The starting design was an antibody Fv directed at a bacterial STAS domain-containing protein. Interfaces were modelled and then scored, so every structure and outcome here is a prediction rather than a measurement.

Target: MPDLEMNGNLIQFKGELNEELVKDLKDLILAKQDFPEEVILDLTELEGIGVMGIQTILAVRENLMKHKSGLKLKMKEEMEPMLAWMGLNWLKEESSA

Starting design: VH: QVQLVESGGGVVQPGRSLRLSCAASGFTFSDYSMHWVRQAPGKGLEWVAIINLITNFGYYADSVKGRFTISRDNSKNTLHLQMNSLRAEDTAIYYCARHQVDDPFRFFGFGLDVWGQGTTVTVSS VL: QSVLTQPPSVSEAPRQRVTISCSGSSSNIGKYSVNWYQQFPGKAPKLLIYYNNKRASGVSDRFSGSKSGTSASLAISGLQSEDEAYYYCAALDYKTSELVFGGGTKLTVL

Predicted complex (target, then binder):
Amino acid sequence: MPDLEMNGNLIQFKGELNEELVKDLKDLILAKQDFPEEVILDLTELEGIGVMGIQTILAVRENLMKHKSGLKLKMKEEMEPMLAWMGLNWLKEESSA
Amino acid sequence: QVQLVESGGGVVQPGRSLRLSCAASGFTFSDYSMHWVRQAPGKGLEWVAIINLITNFGYYADSVKGRFTISRDNSKNTLHLQMNSLRAEDTAIYYCARHQVDDPFRFFGFGLDVWGQGTTVTVSS
Amino acid sequence: QSVLTQPPSVSEAPRQRVTISCSGSSSNIGKYSVNWYQQFPGKAPKLLIYYNNKRASGVSDRFSGSKSGTSASLAISGLQSEDEAYYYCAALDYKTSELVFGGGTKLTVL
């Protein structure tokens, strides 16, 4: 039962975001040479996220931009203040999705 | 040891501006998000603003949005609150407070673990 | 008034137990952890409890916190005269993305 899966343009997480899961995400991103125009990071199954999680998300976005890809986040309502406080609401997947 | 000291409070007329400062010592200032919280005379605590450690973005309570600006200078270990268009209801003791870092992978389990002693702002005609 | 509702005052005899309630909603206490602050007159607030029930460093085990549904409670056992203070609950609210406080409860030790 993997804690990290990629299916098409969607990357899904489960459990707690910790150093091991951060490493797995980094390895996944670095192993691929091509990405869809937009990658969606699905955080809806995460139990928690913090400062290290946000820094990881921003680093992933930076890497994707080097490959001319973008990043969007799919998240629960209760995670929205995290983005608001950081000025990152533009990363949120649009409500129509 | 770990200490926050506010300054810059005073008595001003409505419509005027004040700039508050908060000097931090005894910890790595740049590793923490910081808050302003105020307390009107005889009243409870009211959250004012946060500045985020990662993006330096300021986020504000609706009551002060558009009038107040939170900022920081990590090279001087200082937090600031620029308060413009002051109103009588802004009269309060203003505290700076440190966003607790208990677990770097848990954002929403935080408290404000270090507080300054406050600086008083009085807005009156 | 305050987004989170607390009784304005509570009182109890020394060595007894008191509880202070904090009532919120599904957008704050129902979703986020509750923190508690202690404030003596003329002094800055001090973090007492975070993440619903974890004591801050140096806080006596006579203080405990709990949360159920959209309500939270601070319990103080073995009451001492030095516990006389104001107590505030706090939580995030996802509708405003603001940190919200209760109105405060004055504890008197009789």
């Amino acid at each position: 039962m993997p804690d990290l899966e990629m299916n098409g343009n969607l990357i899904q997480f489960k459990g707690e975001l910790n150093e091991e899961l951060v490493k797995d995400l980094k390895d996944l991103i670095l192993a691929k040479q091509d990405f869809p125009e937009e990658v969606i990071l699905d955080l809806t199954e995460l139990e928690g996220i913090g400062v290290m999680g946000i820094q990881t998300i921003l680093a992933v976005r930076e890497n994707l931009m080097k490959h001319k890809s973008g990043l969007k986040l799919k998240m629960k309502e209760e995670m929205e203040p995290m983005l608001a406080w950081m000025g990152l609401n533009w990363l949120k997947e649009e409500s129509s999705a | 040891q770990v200490q926050l000291v506010e300054s810059g409070g005073g008595v001003v007329q409505p419509g005027r501006s004040l700039r508050l400062s908060c000097a931090a010592s005894g910890f790595t200032f740049s590793d923490y998000s910081m808050h302003w919280v105020r307390q009107a005379p005889g009243k409870g605590l009211e959250w004012v603003a946060i500045i985020n450690l990662i993006t330096n973005f300021g986020y504000y309570a609706d009551s002060v949005k558009g009038r107040f600006t939170i900022s920081r200078d990590n090279s001087k270990n200082t937090l600031h609150l620029q308060m413009n268009s002051l109103r009588a209801e802004d009269t309060a003791i203003y505290y700076c407070a440190r966003h607790q870092v208990d677990d770097p992978f848990r954002f929403f389990g935080f408290g404000l673990d270090v507080w300054g002693q406050g600086t008083t702002v009085t807005v009156s005609s | 008034q305050s987004v989170l509702t607390q009784p304005p005052s509570v009182s109890e005899a020394p060595r007894q137990r008191v509880t202070i309630s904090c009532s919120g909603s599904s957008s704050n206490i129902g979703k986020y952890s509750v923190n508690w602050y202690q404030q003596f007159p003329g002094k800055a607030p001090k973090l007492l409890i975070y993440y619903n029930n974890k004591r801050a460093s140096g806080v006596s085990d006579r203080f405990s916190g709990s949360k159920s549904g959209t309500s939270a409670s601070l319990a103080i056992s073995g009451l001492q005269s030095e516990d006389e203070a104001y107590y505030y609950c706090a939580a995030l609210d996802y509708k405003t993305s603001e940190l919200v406080f209760g109105g405060g409860t004055k504890l008197t030790v009789l």

Numbering runs sequentially along each chain, and residues not marked heavy or light belong to the target. Heavy CDR-H3 lay across the target's Glu16–Val22 stretch and its Ile49–Met52 backbone, while heavy CDR-H2 covered Val51 and Met86. Both chains surrounded the target's Trp85, and the light loops met Glu77, Glu78 and Pro81 on the same helix. Each candidate was compared with the baseline, the best design up to that point.

## Candidate 1

Heavy F105G with light S97A ranked about level with the baseline. Glycine gave up the ring's packing from Leu17 to Met52, and backbone hydrogen bonds from heavy residues 104 and 105 disappeared. Light Ala97 kept serine's contacts. The contacts do not explain why so much loss was tolerated.

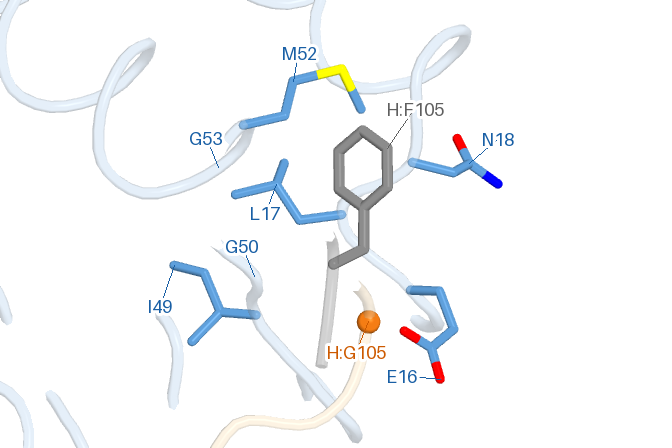
Heavy F105G near target Leu17, Ile49 and Met52, with the old side chain gray, the new one orange and target residues blue. Here and below, any dashes link polar atoms that lie close in one sampled model; only those that persist from model to model count as bonds in the text.

## Candidate 2

Heavy L53H and light Y94W were predicted to be tolerated, without benefit. Histidine lay against Val51 as leucine had. Tryptophan covered Glu77, Glu78 and Pro81 just as tyrosine did, so the larger ring found no new partner.

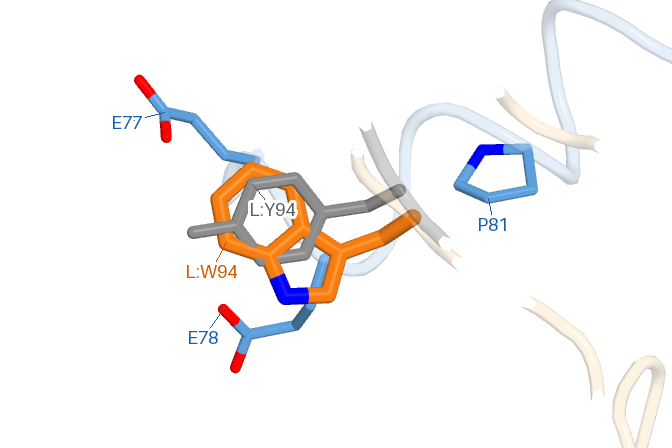
Light Y94W beside target Glu77, Glu78 and Pro81.

## Candidate 3

Heavy I54F and F105W left predicted affinity essentially unchanged. Heavy Phe54 traded the target's Ile54 for Met86. Heavy Trp105 reached Gly53 but lost the backbone bond to Ile49, so the added bulk seemed merely to exchange contacts.

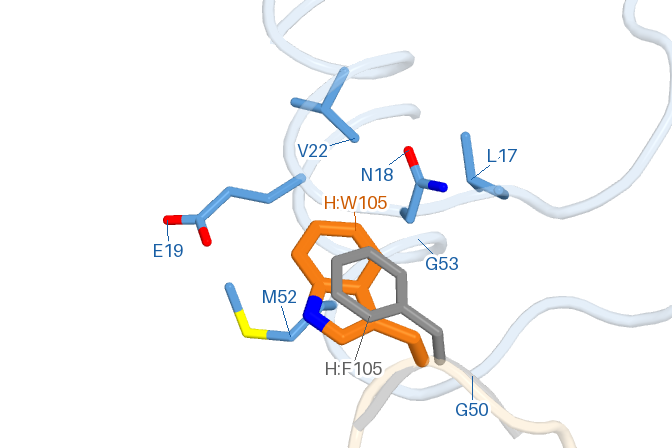
Heavy F105W among target Leu17, Val22, Met52 and Gly53.

## Candidate 4

Heavy P104F plus light L99I made little difference to the ranking. Replacing proline removed backbone bonds to Val51 and Met52, and neighbouring heavy Phe105 left Leu17–Glu19. Light Ile99 settled against Trp85 and the light chain gained polar contacts with Glu77, possibly compensating.

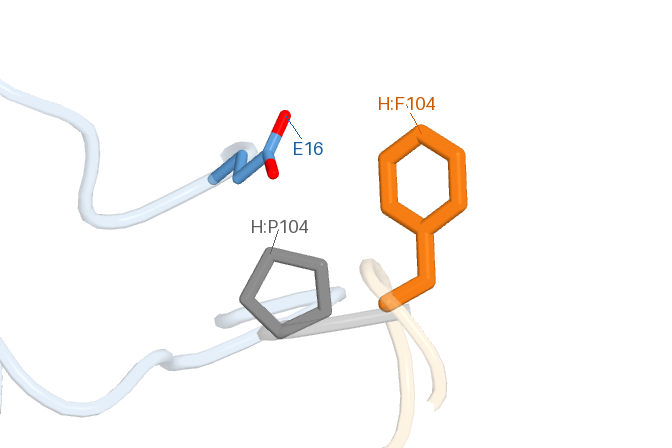
Heavy P104F near target Glu16, with the old binder overlaid on the new pose.

## Candidate 5

Heavy L53S and R106S were not expected to alter affinity appreciably. The small serines abandoned the packing on Val51 and the salt bridge to Glu16, respectively, suggesting that neither was essential in this design.

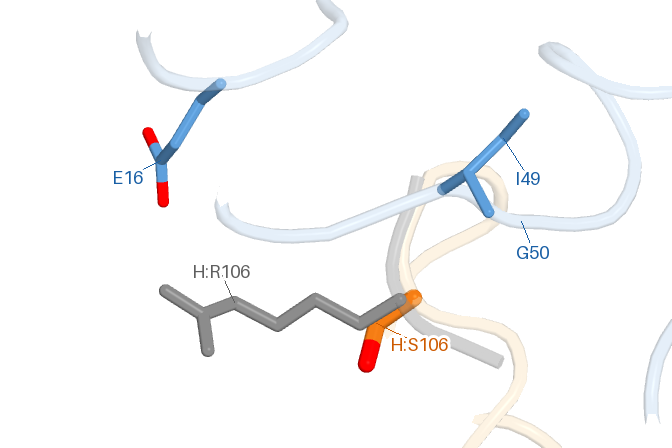
Heavy R106S near target Glu16, Ile49 and Gly50.

## Candidate 6

Heavy Y59R with F105M was predicted to weaken binding. Arginine still met Ala84 and Trp85, but put a charge against that largely nonpolar surface. Methionine retained only Leu17 among the ring's packing partners. Since glycine had been tolerated there, lost packing alone was an unconvincing explanation, and arginine may have contributed.

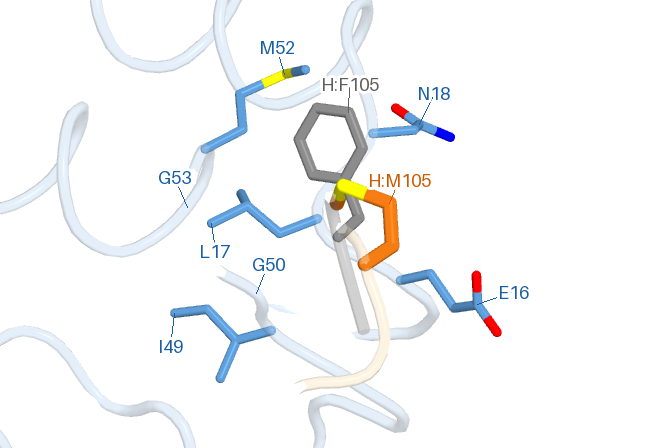
Heavy F105M near target Leu17, Ile49 and Met52.

## Candidate 7

Heavy L53R and T55N ranked higher and became the baseline. Arginine only grazed Val51, while asparagine kept threonine's hydrogen bond to the Met86 backbone without its packing. Light Leu92 gained Pro81, though it had also done so in neutral candidates. The amide may have suited that backbone better, but neither mutation was isolated.

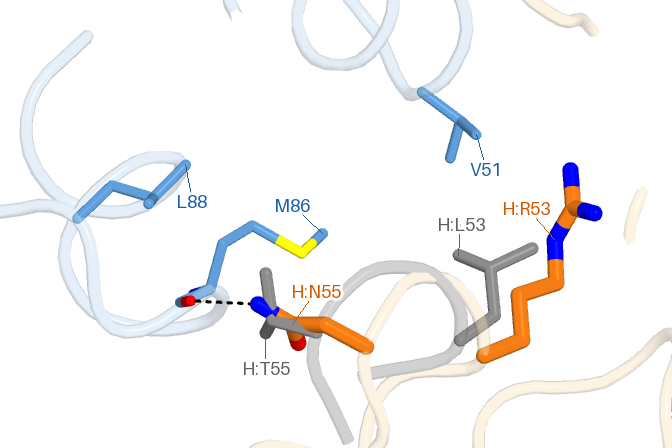
Heavy T55N and L53R near target Val51, Met86 and Leu88.

## Candidate 8

Heavy N55W with F108L was expected to reduce affinity. Tryptophan preserved the Met86 backbone bond and added packing on Leu58, Met86 and Leu88. However, heavy Leu108 lost phenylalanine's hold on Met82, and heavy Phe107 left Trp85. Loosening this hydrophobic centre may have outweighed the gains at the edge.

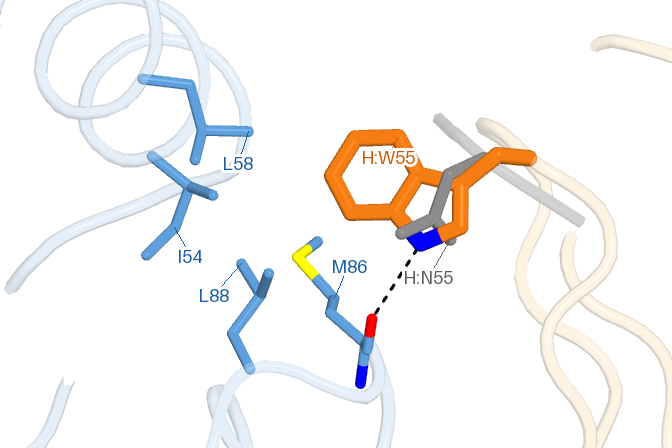
Heavy N55W beside target Leu58, Met86 and Leu88.

## Candidate 9

Heavy N56S and F105Y ranked alongside the baseline. Heavy position 56 had no lasting target contact with either side chain. Tyrosine reproduced phenylalanine's packing and Gly50 backbone bond, with no evident partner for its hydroxyl.

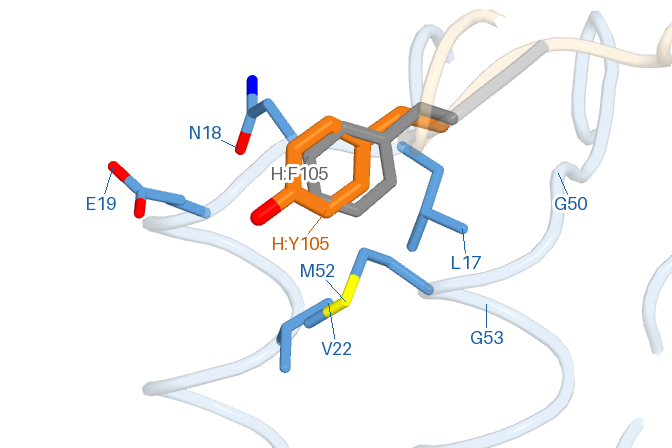
Heavy F105Y among target Leu17, Glu19, Val22 and Met52.

## Candidate 10

Light Y32M and S97A were predicted to stabilize the complex, and both were carried forward. Methionine stayed against Glu78 without tyrosine's hydrogen bond to its backbone. Light Ala97 kept the Pro81 packing and bonded to Trp85 through its own backbone, which required no hydroxyl. Heavy Phe105 also regained its Ile49 bond. Shedding polar groups may have eased burial, although the credit could not be divided.

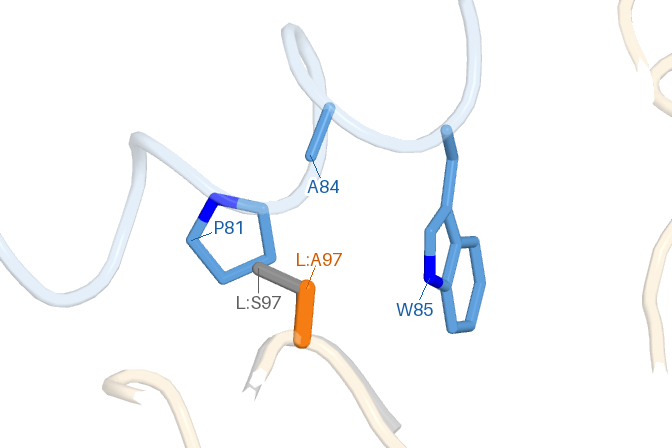
Light S97A beside target Pro81, Ala84 and Trp85.

## Candidate 11

Predicted binding weakened with heavy R106L and F107I. Leucine could not maintain arginine's salt bridge, which in this baseline went to Glu47. Isoleucine kept Met82 and reached Met79 but lost Trp85. Heavy Pro104 also lost its backbone bonds, suggesting that the loop sat less well as a whole.

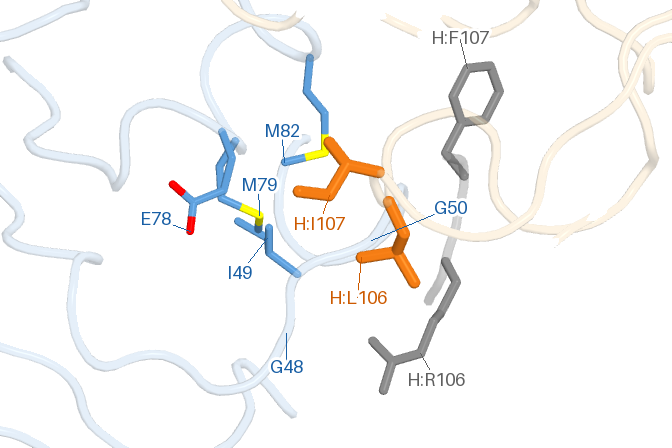
Heavy F107I and R106L near target Gly48, Met79 and Met82, with the old binder overlaid on the new pose.

## Candidate 12

Heavy R53L with F110Y was predicted to be neutral. Leucine rested on Val51, as arginine did in this baseline. Heavy Tyr110 made a new contact with Trp85, but heavy His35 and Phe107 lost theirs, apparently just reshuffling that residue's partners.

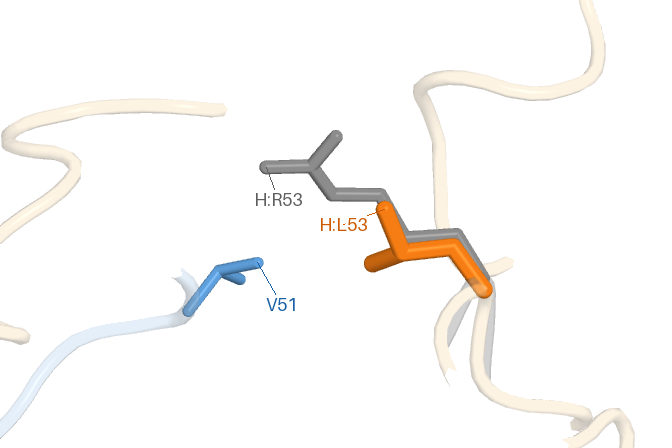
Heavy R53L beside target Val51.

## Candidate 13

Heavy R106L with F110Y ranked lower. Tyrosine again reached Trp85, while leucine forfeited the Glu47 salt bridge and only brushed Gly48–Gly50. F110Y had just been tolerated in another pairing, making R106L the likelier cause. Given the earlier neutral serine, a hydrophobic group beside this acidic patch may have mattered more than the missing charge.

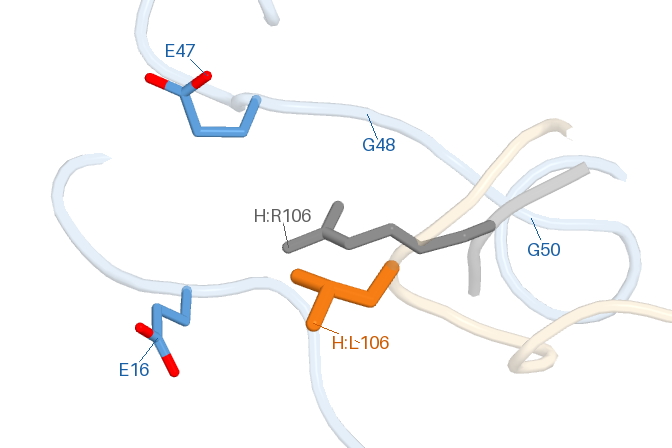
Heavy R106L near target Glu16, Glu47 and Gly48.

## Candidate 14

Heavy F57M and P104F were predicted to destabilize the complex. Methionine lost the ring's packing on Met86 and Gly87, and heavy Phe104 touched Gly50 in place of proline's backbone bonds to Val51 and Met52. The pose shifted, with heavy Phe107 meeting Leu46–Gly48. P104F had been tolerated before, so losing both footholds together may have been the problem.

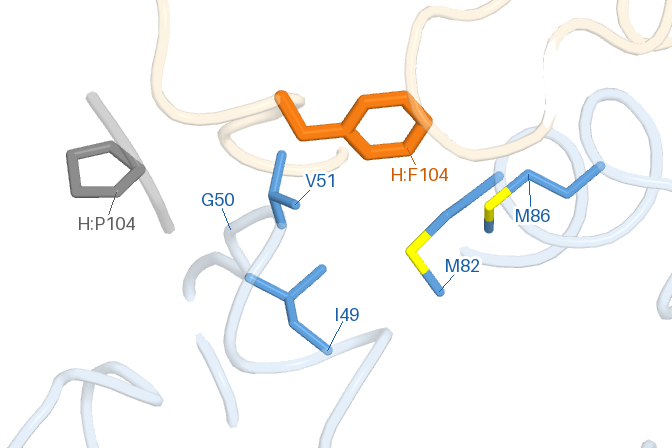
Heavy P104F near target Gly50 and Val51, with the old binder overlaid on the new pose.

## Candidate 15

Heavy R53L with light M32I was expected to enhance affinity and became the baseline. Leucine kept the Val51 contact, and adjacent heavy Ile54 gained Gln55. Light Ile32 largely withdrew from Glu78. R53L had brought no gain alongside F110Y, hinting that the isoleucine mattered, although its sparse contacts did not show why.

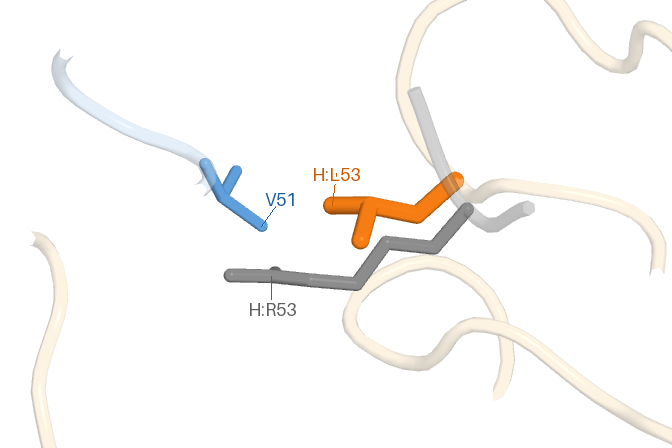
Heavy R53L against target Val51.

## Candidate 16

Heavy F108L with light Y94R was predicted to be severely damaging. Arginine formed a salt bridge with Glu77 but gave up tyrosine's packing on Glu78. Leucine lost the ring's contacts with Pro81, Met82 and Trp85. Both candidates containing F108L fared worse, implicating that ring, though it was never changed alone.

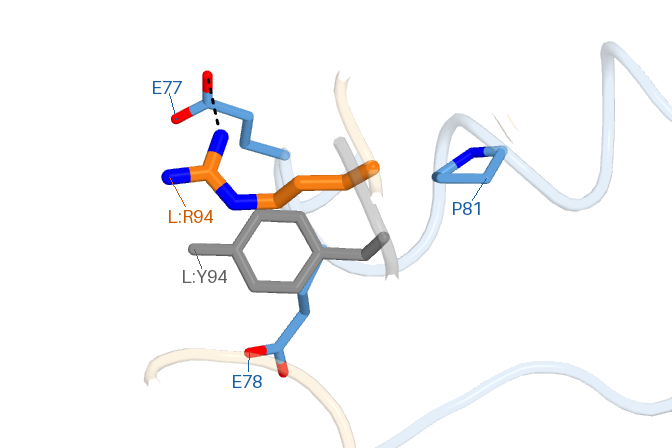
Light Y94R beside target Glu77, Glu78 and Pro81.

## The final design

Candidate 15 was the best overall, ranking far above the start with a confidently modelled interface. It carried heavy T55N and light Y32I and S97A, with heavy position 53 back at leucine.

Final design: VH: QVQLVESGGGVVQPGRSLRLSCAASGFTFSDYSMHWVRQAPGKGLEWVAIINLINNFGYYADSVKGRFTISRDNSKNTLHLQMNSLRAEDTAIYYCARHQVDDPFRFFGFGLDVWGQGTTVTVSS VL: QSVLTQPPSVSEAPRQRVTISCSGSSSNIGKISVNWYQQFPGKAPKLLIYYNNKRASGVSDRFSGSKSGTSASLAISGLQSEDEAYYYCAALDYKTAELVFGGGTKLTVL

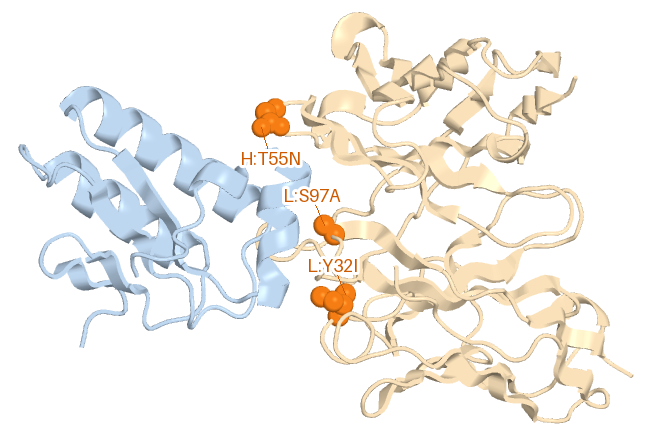
The final complex, with the target pale blue, the binder pale orange and side chains that differ from the start as orange spheres.

## What the target wants

The predictions favored hydrophobic, largely aromatic cover over the target's Pro81, Met82, Trp85 and Met86. Heavy Phe107 and Phe108 supplied its centre, flanked by heavy Phe57 and Tyr59 and light Leu92 and Tyr94. Every candidate that replaced one of those heavy rings with a nonaromatic residue ranked lower, always in combination with another mutation.

Around that centre, the best design held the target's Ile49–Met52 backbone through heavy Pro104 and Phe105, although both positions tolerated some substitution. The predictions also favored a small polar asparagine at heavy 55 for the Met86 backbone, alanine at light 97 and an aliphatic residue at light 32. Near the target's Glu16 and Glu47, heavy 106 accepted arginine or serine, whereas leucine appeared best avoided. Larger rings at the edges brought no predicted gain, and a new salt bridge did not rescue a design that had lost central aromatic packing.